The target was a lipoprotein, or possibly a single domain of one. Its binding site combined a leucine-rich loop with a neighboring strand and short helix, forming a hydrophobic surface bordered by charged side chains.

Target sequence: MNNALITHEQRALLLSNGCASLRDPDFDPVPVVKLFTPDASATWLLGAIDPDDHDRAYGLCDLGLGLPELGYLSLEELVGLRGRIGLPVERDLYFRADRRLSAYARDARLAGRVMV

Starting minibinder, 93 residues: SKEEKKKELMLSFAKIFILMLRAKASSGEERKFYEKKIKAQKKVLAELIEEMSVEDAKEVYEEVEDKLVEVSFKKAEEFMKEAKELIEKKEKE

The two are predicted to dock like this:
């Protein structure tokens, strides 16, 4: 069973976005990958990885409680998460971003949940 | 209103869990900053519980517990036990 959260290509894009964010505080990444709990209510859209700490990602977090928010999160923490019947976090293989992370966050805030 | 209070309590739970995730991704002074915000938000949650009926607080708690059992991380589970104790204490005086 493949438990990898992100591909090599996705990791490279996330790091590139992280570098861009260091150079430009107004940088608004396009989300690279969607992660979700198949046996729980959580969804994440990741936009960047901190180039100074490759465990530290930035994205939109929706725990299914009505408060989707942007923020930092630990990739190691996500690897260790398990839902109701013990399944790990999965990567949505069909996710293709069509707007910037801030736009997803705005839409999610209005709806009370990530809608992709 | 009654529905607004329930929504406020739900969002207060969500904020605490989000801050916990941010704290886990942080170290040093930044982690301490988030830990202080978690402590402050826990006080806000306790005040919300005091301002609503035990029945309404239990309803929100049970909805959060159902969703949280689906997203298992240890700090959140520990806090859910603390929140349950607050509601039970209010019920018993």
């Amino acid at each position: 069973m493949n438990n990898a959260l992100i591909t090599h290509e996705q990791r490279a894009l996330l790091l590139s976005n992280g570098c861009a964010s260091l150079r430009d505080p107004d940088f608004d990444p396009v989300p690279v990958v969607k992660l979700f709990t198949p046996d729980a209510s959580a969804t994440w859209l990741l936009g960047a990885i901190d180039p100074d700490d490759h465990d530290r990602a930035y994205g939109l977090c929706d725990l299914g409680l009505g408060l989707p928010e942007l923020g930092y999160l630990s990739l190691e923490e996500l690897v260790g998460l398990r839902g109701r019947i013990g399944l790990p976090v999965e990567r949505d293989l069909y996710f293709r971003a069509d707007r910037r992370l801030s736009a997803y966050a705005r839409d999610a805030r209005l709806a009370g949940r990530v809608m992709v | 209103s009654k529905e607004e209070k329930k929504k406020e309590l739900m969002l207060s739970f969500a904020k605490i869990f989000i801050l916990m995730l941010r704290a886990k991704a942080s170290s040093g002074e930044e982690r301490k900053f988030y830990e202080k915000k978690i402590k402050a938000q826990k006080k806000v949650l306790a005040e919300l519980i005091e301002e609503m009926s035990v029945e309404d607080a239990k309803e929100v708690y049970e909805e959060v517990e159902d969703k949280l059992v689906e997203v298992s991380f240890k700090k959140a589970e520990e806090f859910m036990k603390e929140a349950k104790e607050l509601i039970e204490k209010k019920e018993k005086e």

All structures and binding outcomes described here were computed, not measured.

In the starting model, the binder's first helix lay across target L63, L65 and L67 and extended toward target Y72 and L73. Just beyond it, binder S26 and E30 made polar contacts with target R56. Each round mutated the best design so far, called the parent. Residues below belong to the binder unless labeled as the target's.

## Round 1: I18V+V71L

I18, in helix 1, rested against target L67 and E69, while loop residue V71 grazed target R82. The pair was predicted to be deleterious and was dropped. V18 only brushed target L63, L67 and E69, and L71 scarcely reached target L81 and R82. Shortening residue 18 probably loosened the packing, although neither mutation was tested alone.

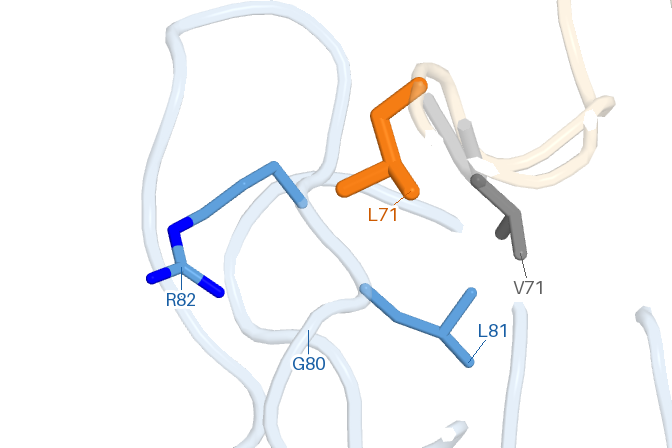
V71L near target G80, L81 and R82, with the old binder laid onto the new pose, the old side chain gray, the new one orange and target residues blue. Dashes in these pictures mark polar contacts in a single prediction; a bond that most other predictions lack is treated as absent in the text.

## Round 2: L21F+F73S

L21, in helix 1, touched target L63, and loop residue F73 lay against target L81. This combination was predicted to be strongly beneficial and became the parent. F21 reached target L63, L73, E77 and L81, whereas S73 made no lasting contact and F17 lost target L65. The larger ring at 21 plausibly filled a hydrophobic hollow that leucine could not span, though the two mutations' contributions were not separated.

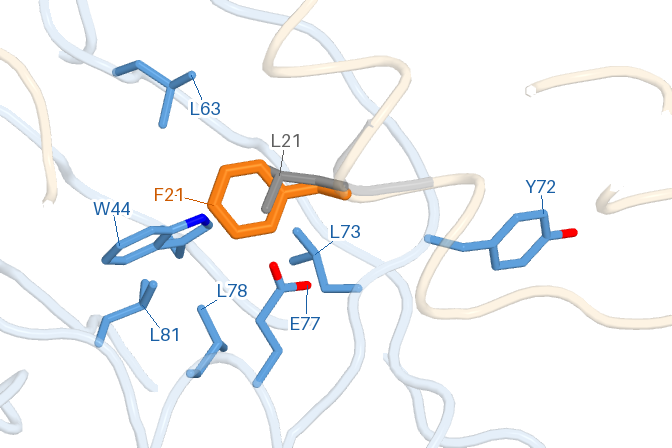
L21F among target W44, L63, L73, E77, L78 and L81.

## Round 3: A14M

A14, in helix 1, sat against target L65 and L67. Methionine here was predicted to be strongly deleterious. The binder could no longer be placed reliably on the target, suggesting that this close approach left little room for a long side chain.

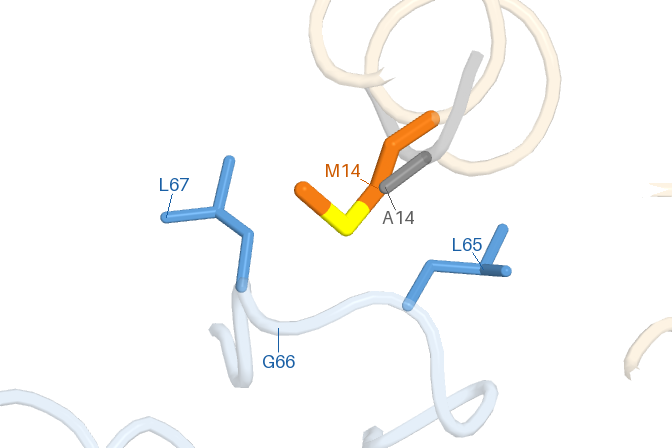
A14M beside target L65, G66 and L67.

## Round 4: A14V

The same alanine, next to target L65 and L67, was changed to valine. The prediction was strongly deleterious, and no dependable binding pose emerged. Even two extra methyl groups may have crowded the target loop, and valine's branching also suits a helix less well.

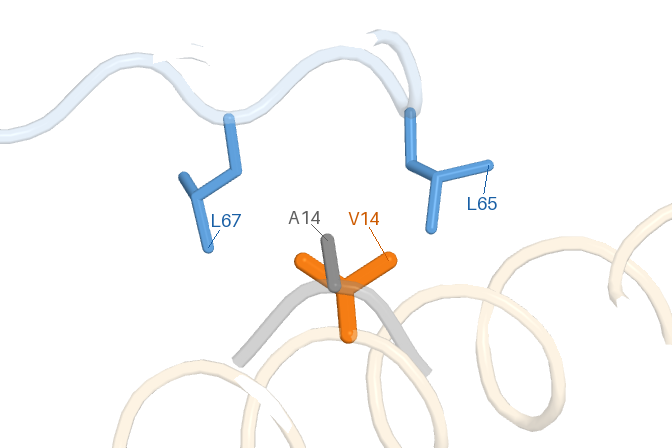
A14V beside target L65 and L67.

## Round 5: K24R

K24, near the end of helix 1, leaned on target E77. Arginine was predicted to be neutral, so the parent stayed. R24 kept that contact and added a salt bridge to target E76. Exposed ion pairs often gain little because water competes for both charges, which may have applied here.

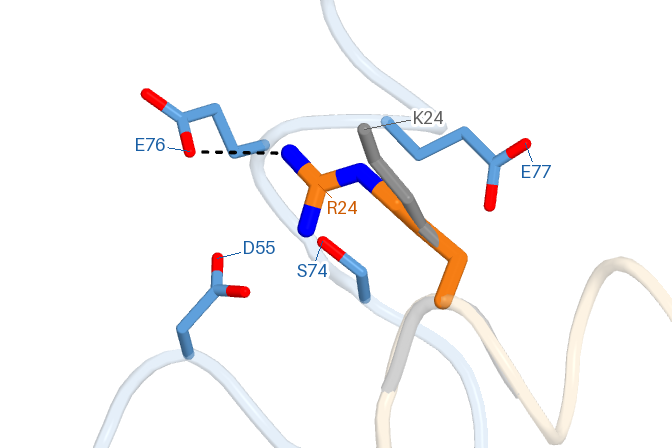
K24R with target D55, S74, E76 and E77.

## Round 6: K24Y+D66E

K24 contacted target E77, and D66, in helix 3, skimmed target R84. Together the mutations were predicted to be neutral. Y24 lay against target S74 and E77, E66 had no stable partner, and V64 gained contact with target L65. Position 24 appeared to accept quite different large side chains.

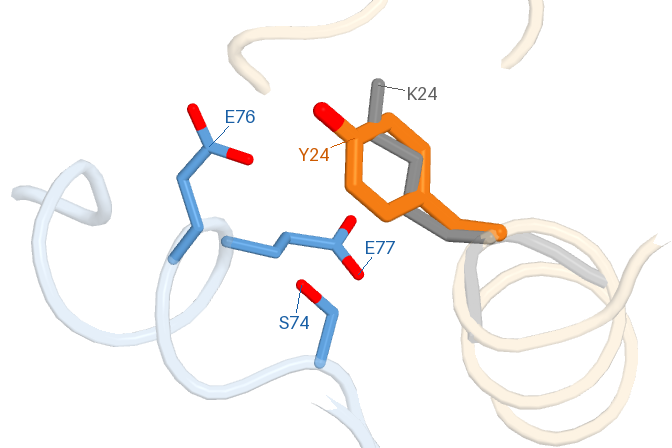
K24Y with target S74, E76 and E77.

## Round 7: I18K+V69K

I18 packed against target L67 and E69, and loop residue V69 against target T37 and L81. Placing lysine at both was predicted to be strongly deleterious, leaving no trustworthy model of the complex. Burying charge beside target leucines was a likely cost, but either mutation could have been responsible.

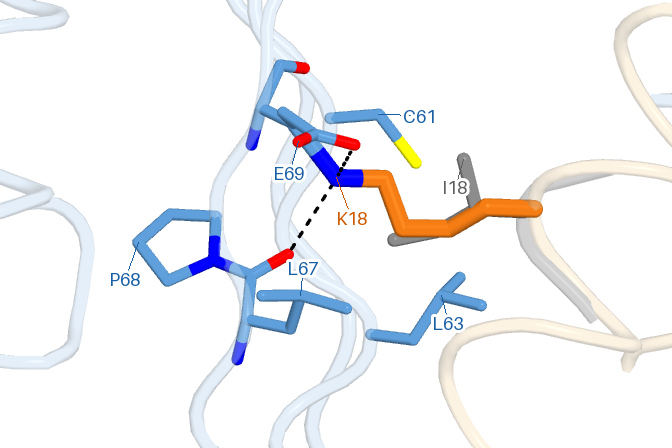
I18K near target C61, L63, L67 and E69.

## Round 8: R22N

R22, in helix 1, formed a salt bridge with target E69 and a hydrogen bond to the backbone of target L70. Asparagine was predicted to be beneficial, and it joined L21F+F73S in the parent. N22 hydrogen-bonded to the backbone of target Y72, and I18 gained contact with target L63. The shorter, less flexible side chain may have let the helix settle more snugly, outweighing the lost salt bridge.

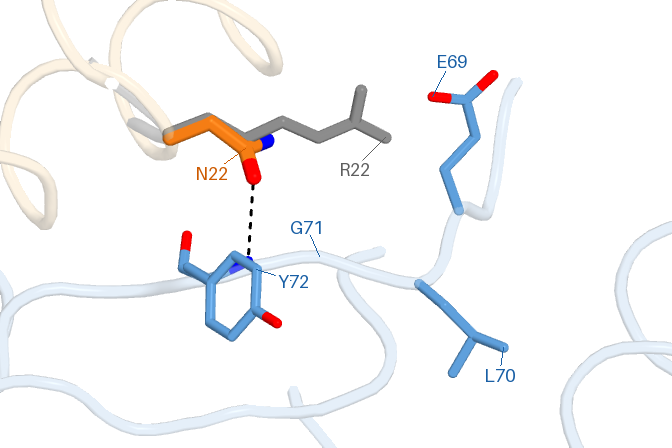
R22N alongside target E69, L70, G71 and Y72.

## Round 9: A14I+I18R

A14 faced target L65 and L67, while I18, one turn along, touched target L63, L67 and E69. The double mutation was predicted to be strongly deleterious. I14 kept both neighbors, and R18 met target L63, formed a salt bridge with target E69 and hydrogen-bonded to the backbone of target L67. However, L11 lost target G66, and K15 lost target L67 and E69. Added bulk may have displaced this part of the helix, consistent with the earlier results at 14.

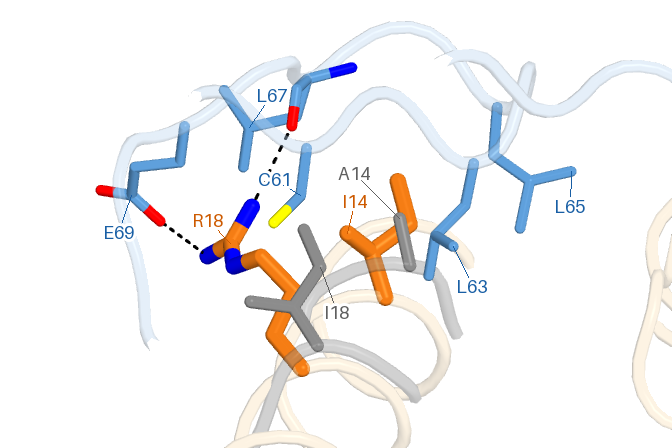
A14I+I18R against target L63, L65, L67 and E69.

## Round 10: K15R+L68T

K15, in helix 1, lay along target L67 and paired with target E69, while loop residue L68 just reached target A40. The predicted effect was neutral. R15 reproduced both of lysine's interactions, as might be expected from another long, positive side chain. T68 met target L65 without evident benefit.

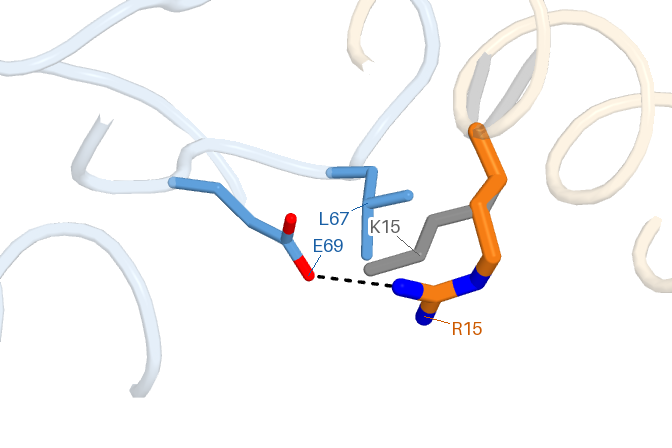
K15R with target L67 and E69.

## Round 11: S72G+A76L

Loop residue S72 brushed target L81, and A76, in helix 4, had no persistent target contact. These mutations were predicted to be neutral. G72 grazed target G80, L76 remained unengaged, and I18 lost target L63. Both mutated positions were probably too peripheral to matter much.

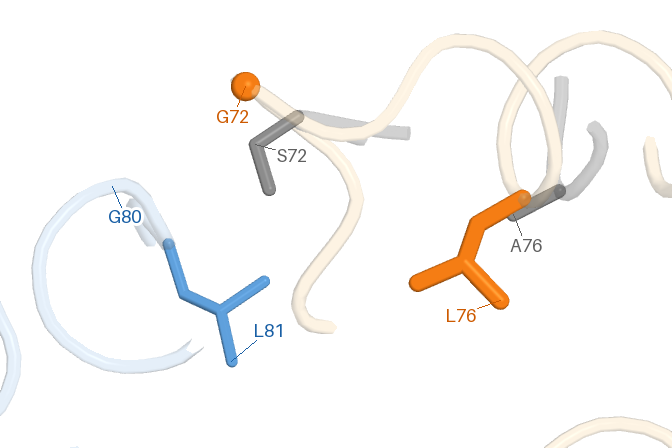
S72G+A76L with target G80 and L81.

## Round 12: L11F+E70F

L11, in helix 1, covered target G66 and L67, whereas loop residue E70 had no regular partner on the target. The pair came out neutral in the prediction. F11 kept leucine's contacts, F70 spread over target T37, A40, A42 and L81, and the backbone of D66 hydrogen-bonded to target R84. Meanwhile, K15 lost its salt bridge to target E69 and I18 lost target L67, so losses along helix 1 may have offset the gains.

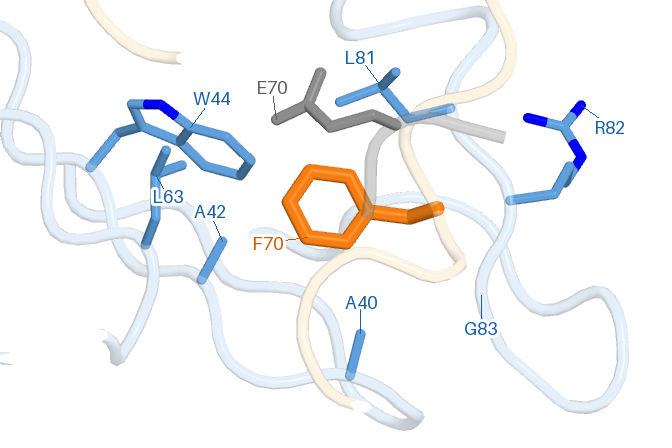
E70F near target A40, A42, W44, L63 and L81.

## Round 13: F17L+V69Y

F17, in helix 1, touched target L63, and V69 sat against target T37 and L81. Replacing both was predicted to be neutral. L17 still reached target L63, while Y69 contacted target A42, L63 and L81. One set of hydrophobic contacts had apparently been traded for a comparable one.

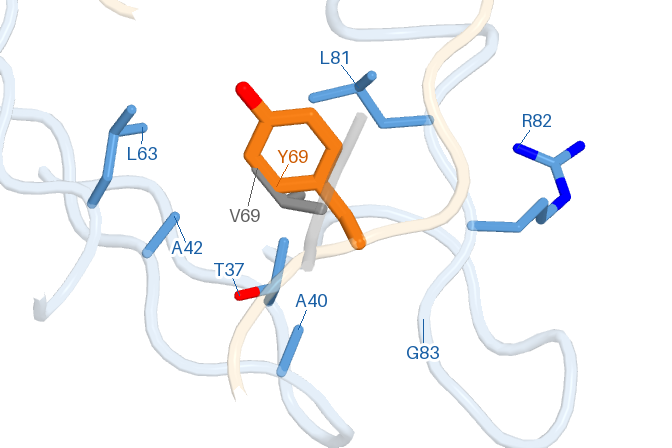
V69Y among target T37, A42, L63 and L81.

## Round 14: L11K+V69Y

In the parent, L11 met target G66 and L67, and V69 met target T37 and L81. A neutral outcome was predicted. K11 retained both contacts, presumably through its hydrocarbon stem, while I18 lost target L67. Y69 now lay against target G83 and R84, unlike in the previous round, suggesting that the ring had no single preferred seat.

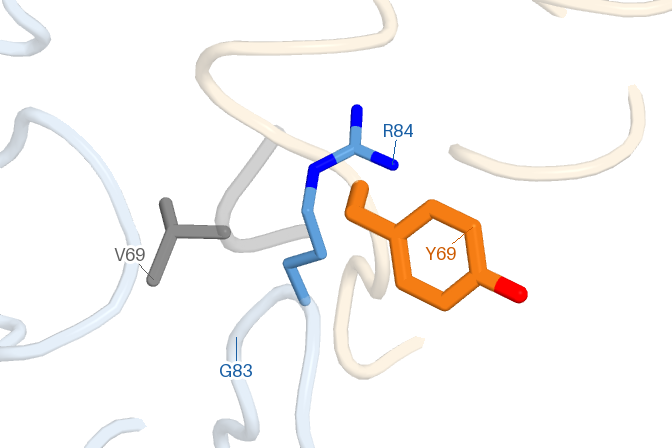
V69Y near target G83 and R84, with the old binder laid onto the new pose.

## Round 15: L11F+V71T

L11 rested on target G66 and L67, while V71 had no consistent contact in this parent. The combination was predicted to be neutral. F11 occupied the same patch, and T71 lightly touched target E77 and L81. The K15 salt bridge and the contact between I18 and target L67 disappeared, so neither seemed indispensable.

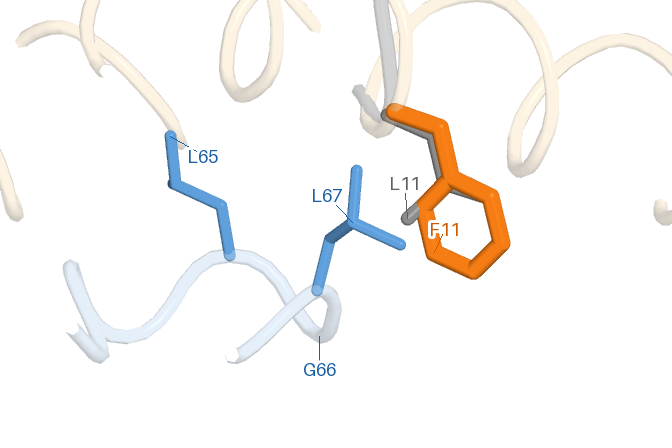
L11F beside target L65, G66 and L67.

## Round 16: E70F

E70, which did not engage the target, was next mutated alone. Phenylalanine was predicted to be neutral. The ring merely skimmed target R82, although the backbone of K67 gained a hydrogen bond to target S41 and L68 met target L63 and L65. The broad F70 packing of round 12 did not recur, which suggested an adaptable loop.

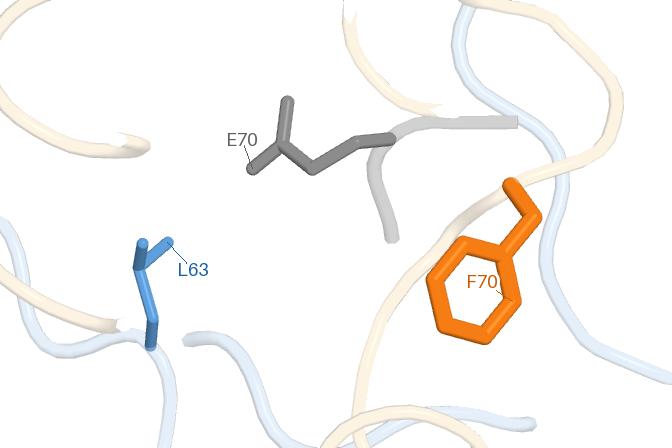
E70F with target L63.

## Round 17: M10Y+S72M

M10, in helix 1, packed against target L65, and S72 lay at the fringe of target L81. This pair was predicted to be strongly deleterious. Both new residues kept those contacts, but L11 lost target G66 and L67, and K15 lost its salt bridge to target E69. The rigid tyrosine may have pried the helix from the target loop, though a role for S72M could not be excluded.

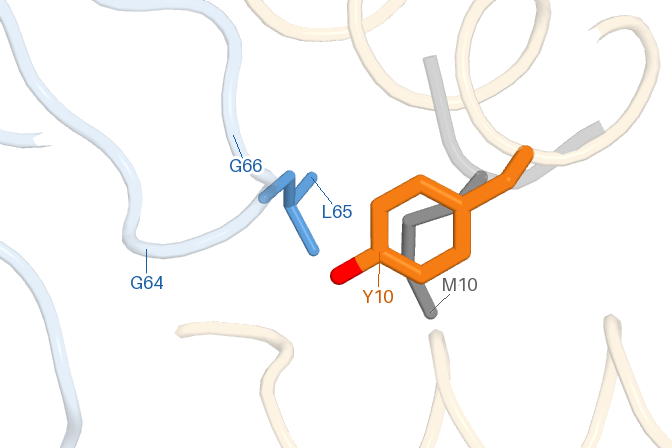
M10Y beside target G64, L65 and G66.

## Round 18: V71T

V71, lacking a stable target partner, was changed to the similarly shaped but polar threonine. The mutation was predicted to be neutral. T71 grazed target L81, and F17 lost target L63. A position so little buried probably had no strong need to be hydrophobic.

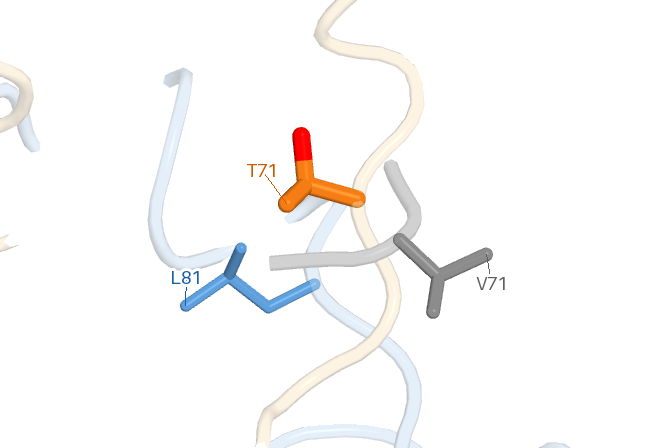
V71T near target L81.

## Round 19: L11F

L11, against target G66 and L67, was mutated on its own. The prediction for phenylalanine was neutral. F11 held both contacts, while K15 lost its salt bridge and I18 lost target L67, just as in rounds 12 and 15. The ring therefore seemed to cause this rearrangement, at no net predicted cost.

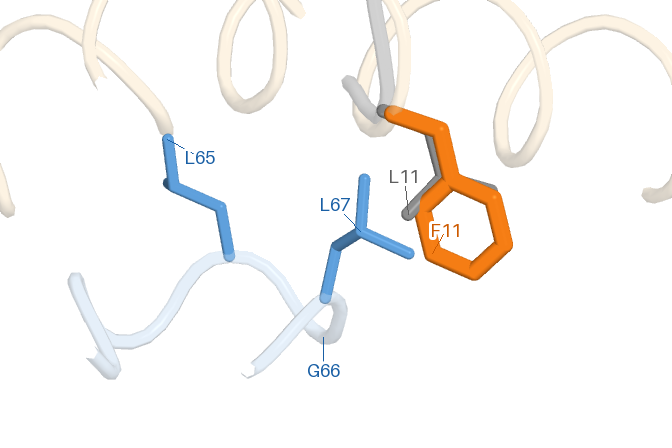
L11F with target L65, G66 and L67.

## What the predictions favored

The best design was the parent established in round 8, carrying L21F+R22N+F73S. Together, these mutations were predicted to be strongly beneficial relative to the start, and the interface was modeled with confidence.

Final sequence: SKEEKKKELMLSFAKIFILMFNAKASSGEERKFYEKKIKAQKKVLAELIEEMSVEDAKEVYEEVEDKLVEVSSKKAEEFMKEAKELIEKKEKE

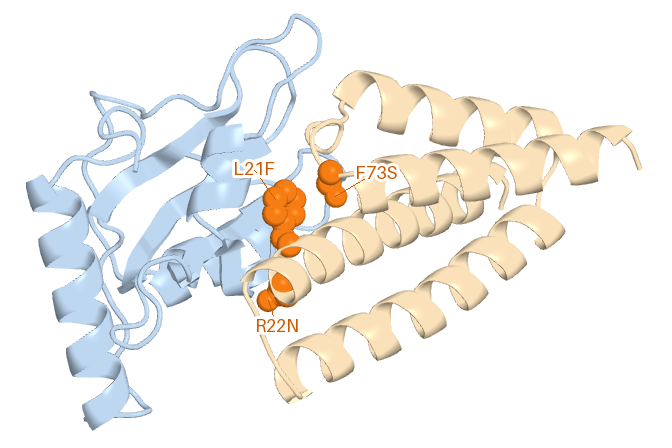
The final complex, with the target pale blue, the binder pale orange and the side chains of L21F+R22N+F73S as orange spheres.

The predictions favored a helix with a hydrophobic face fitted closely to target L63, L65 and L67. M10, L11, A14, F17 and I18 supplied that face, with tiny alanine preferred at 14 and no tested variant improving on isoleucine at 18. Farther along, they favored an aromatic ring at 21, introduced together with F73S, spanning target L63, L73, E77 and L81. At 22 they preferred a short polar side chain bonded to the target backbone.

Around this core, a positive residue at 15 paired with target E69, while A25, S26 and E30 held target R56. V64 and K67 flanked target L65, and nonpolar V69 covered target T37 and L81. Positions 11, 17, 24, 70 and 71 accepted the substitutions tried in neutral rounds, but extra contacts at the rim brought no predicted gain.

The clearest thing to avoid was a larger residue at 14. Designs with a shortened or charged residue at 18, lysine at 69, or M10Y+S72M were also disfavored, although that evidence came only from paired mutations. Overall, predicted binding appeared to depend more on a snug fit of helix 1 than on additional salt bridges or loop contacts.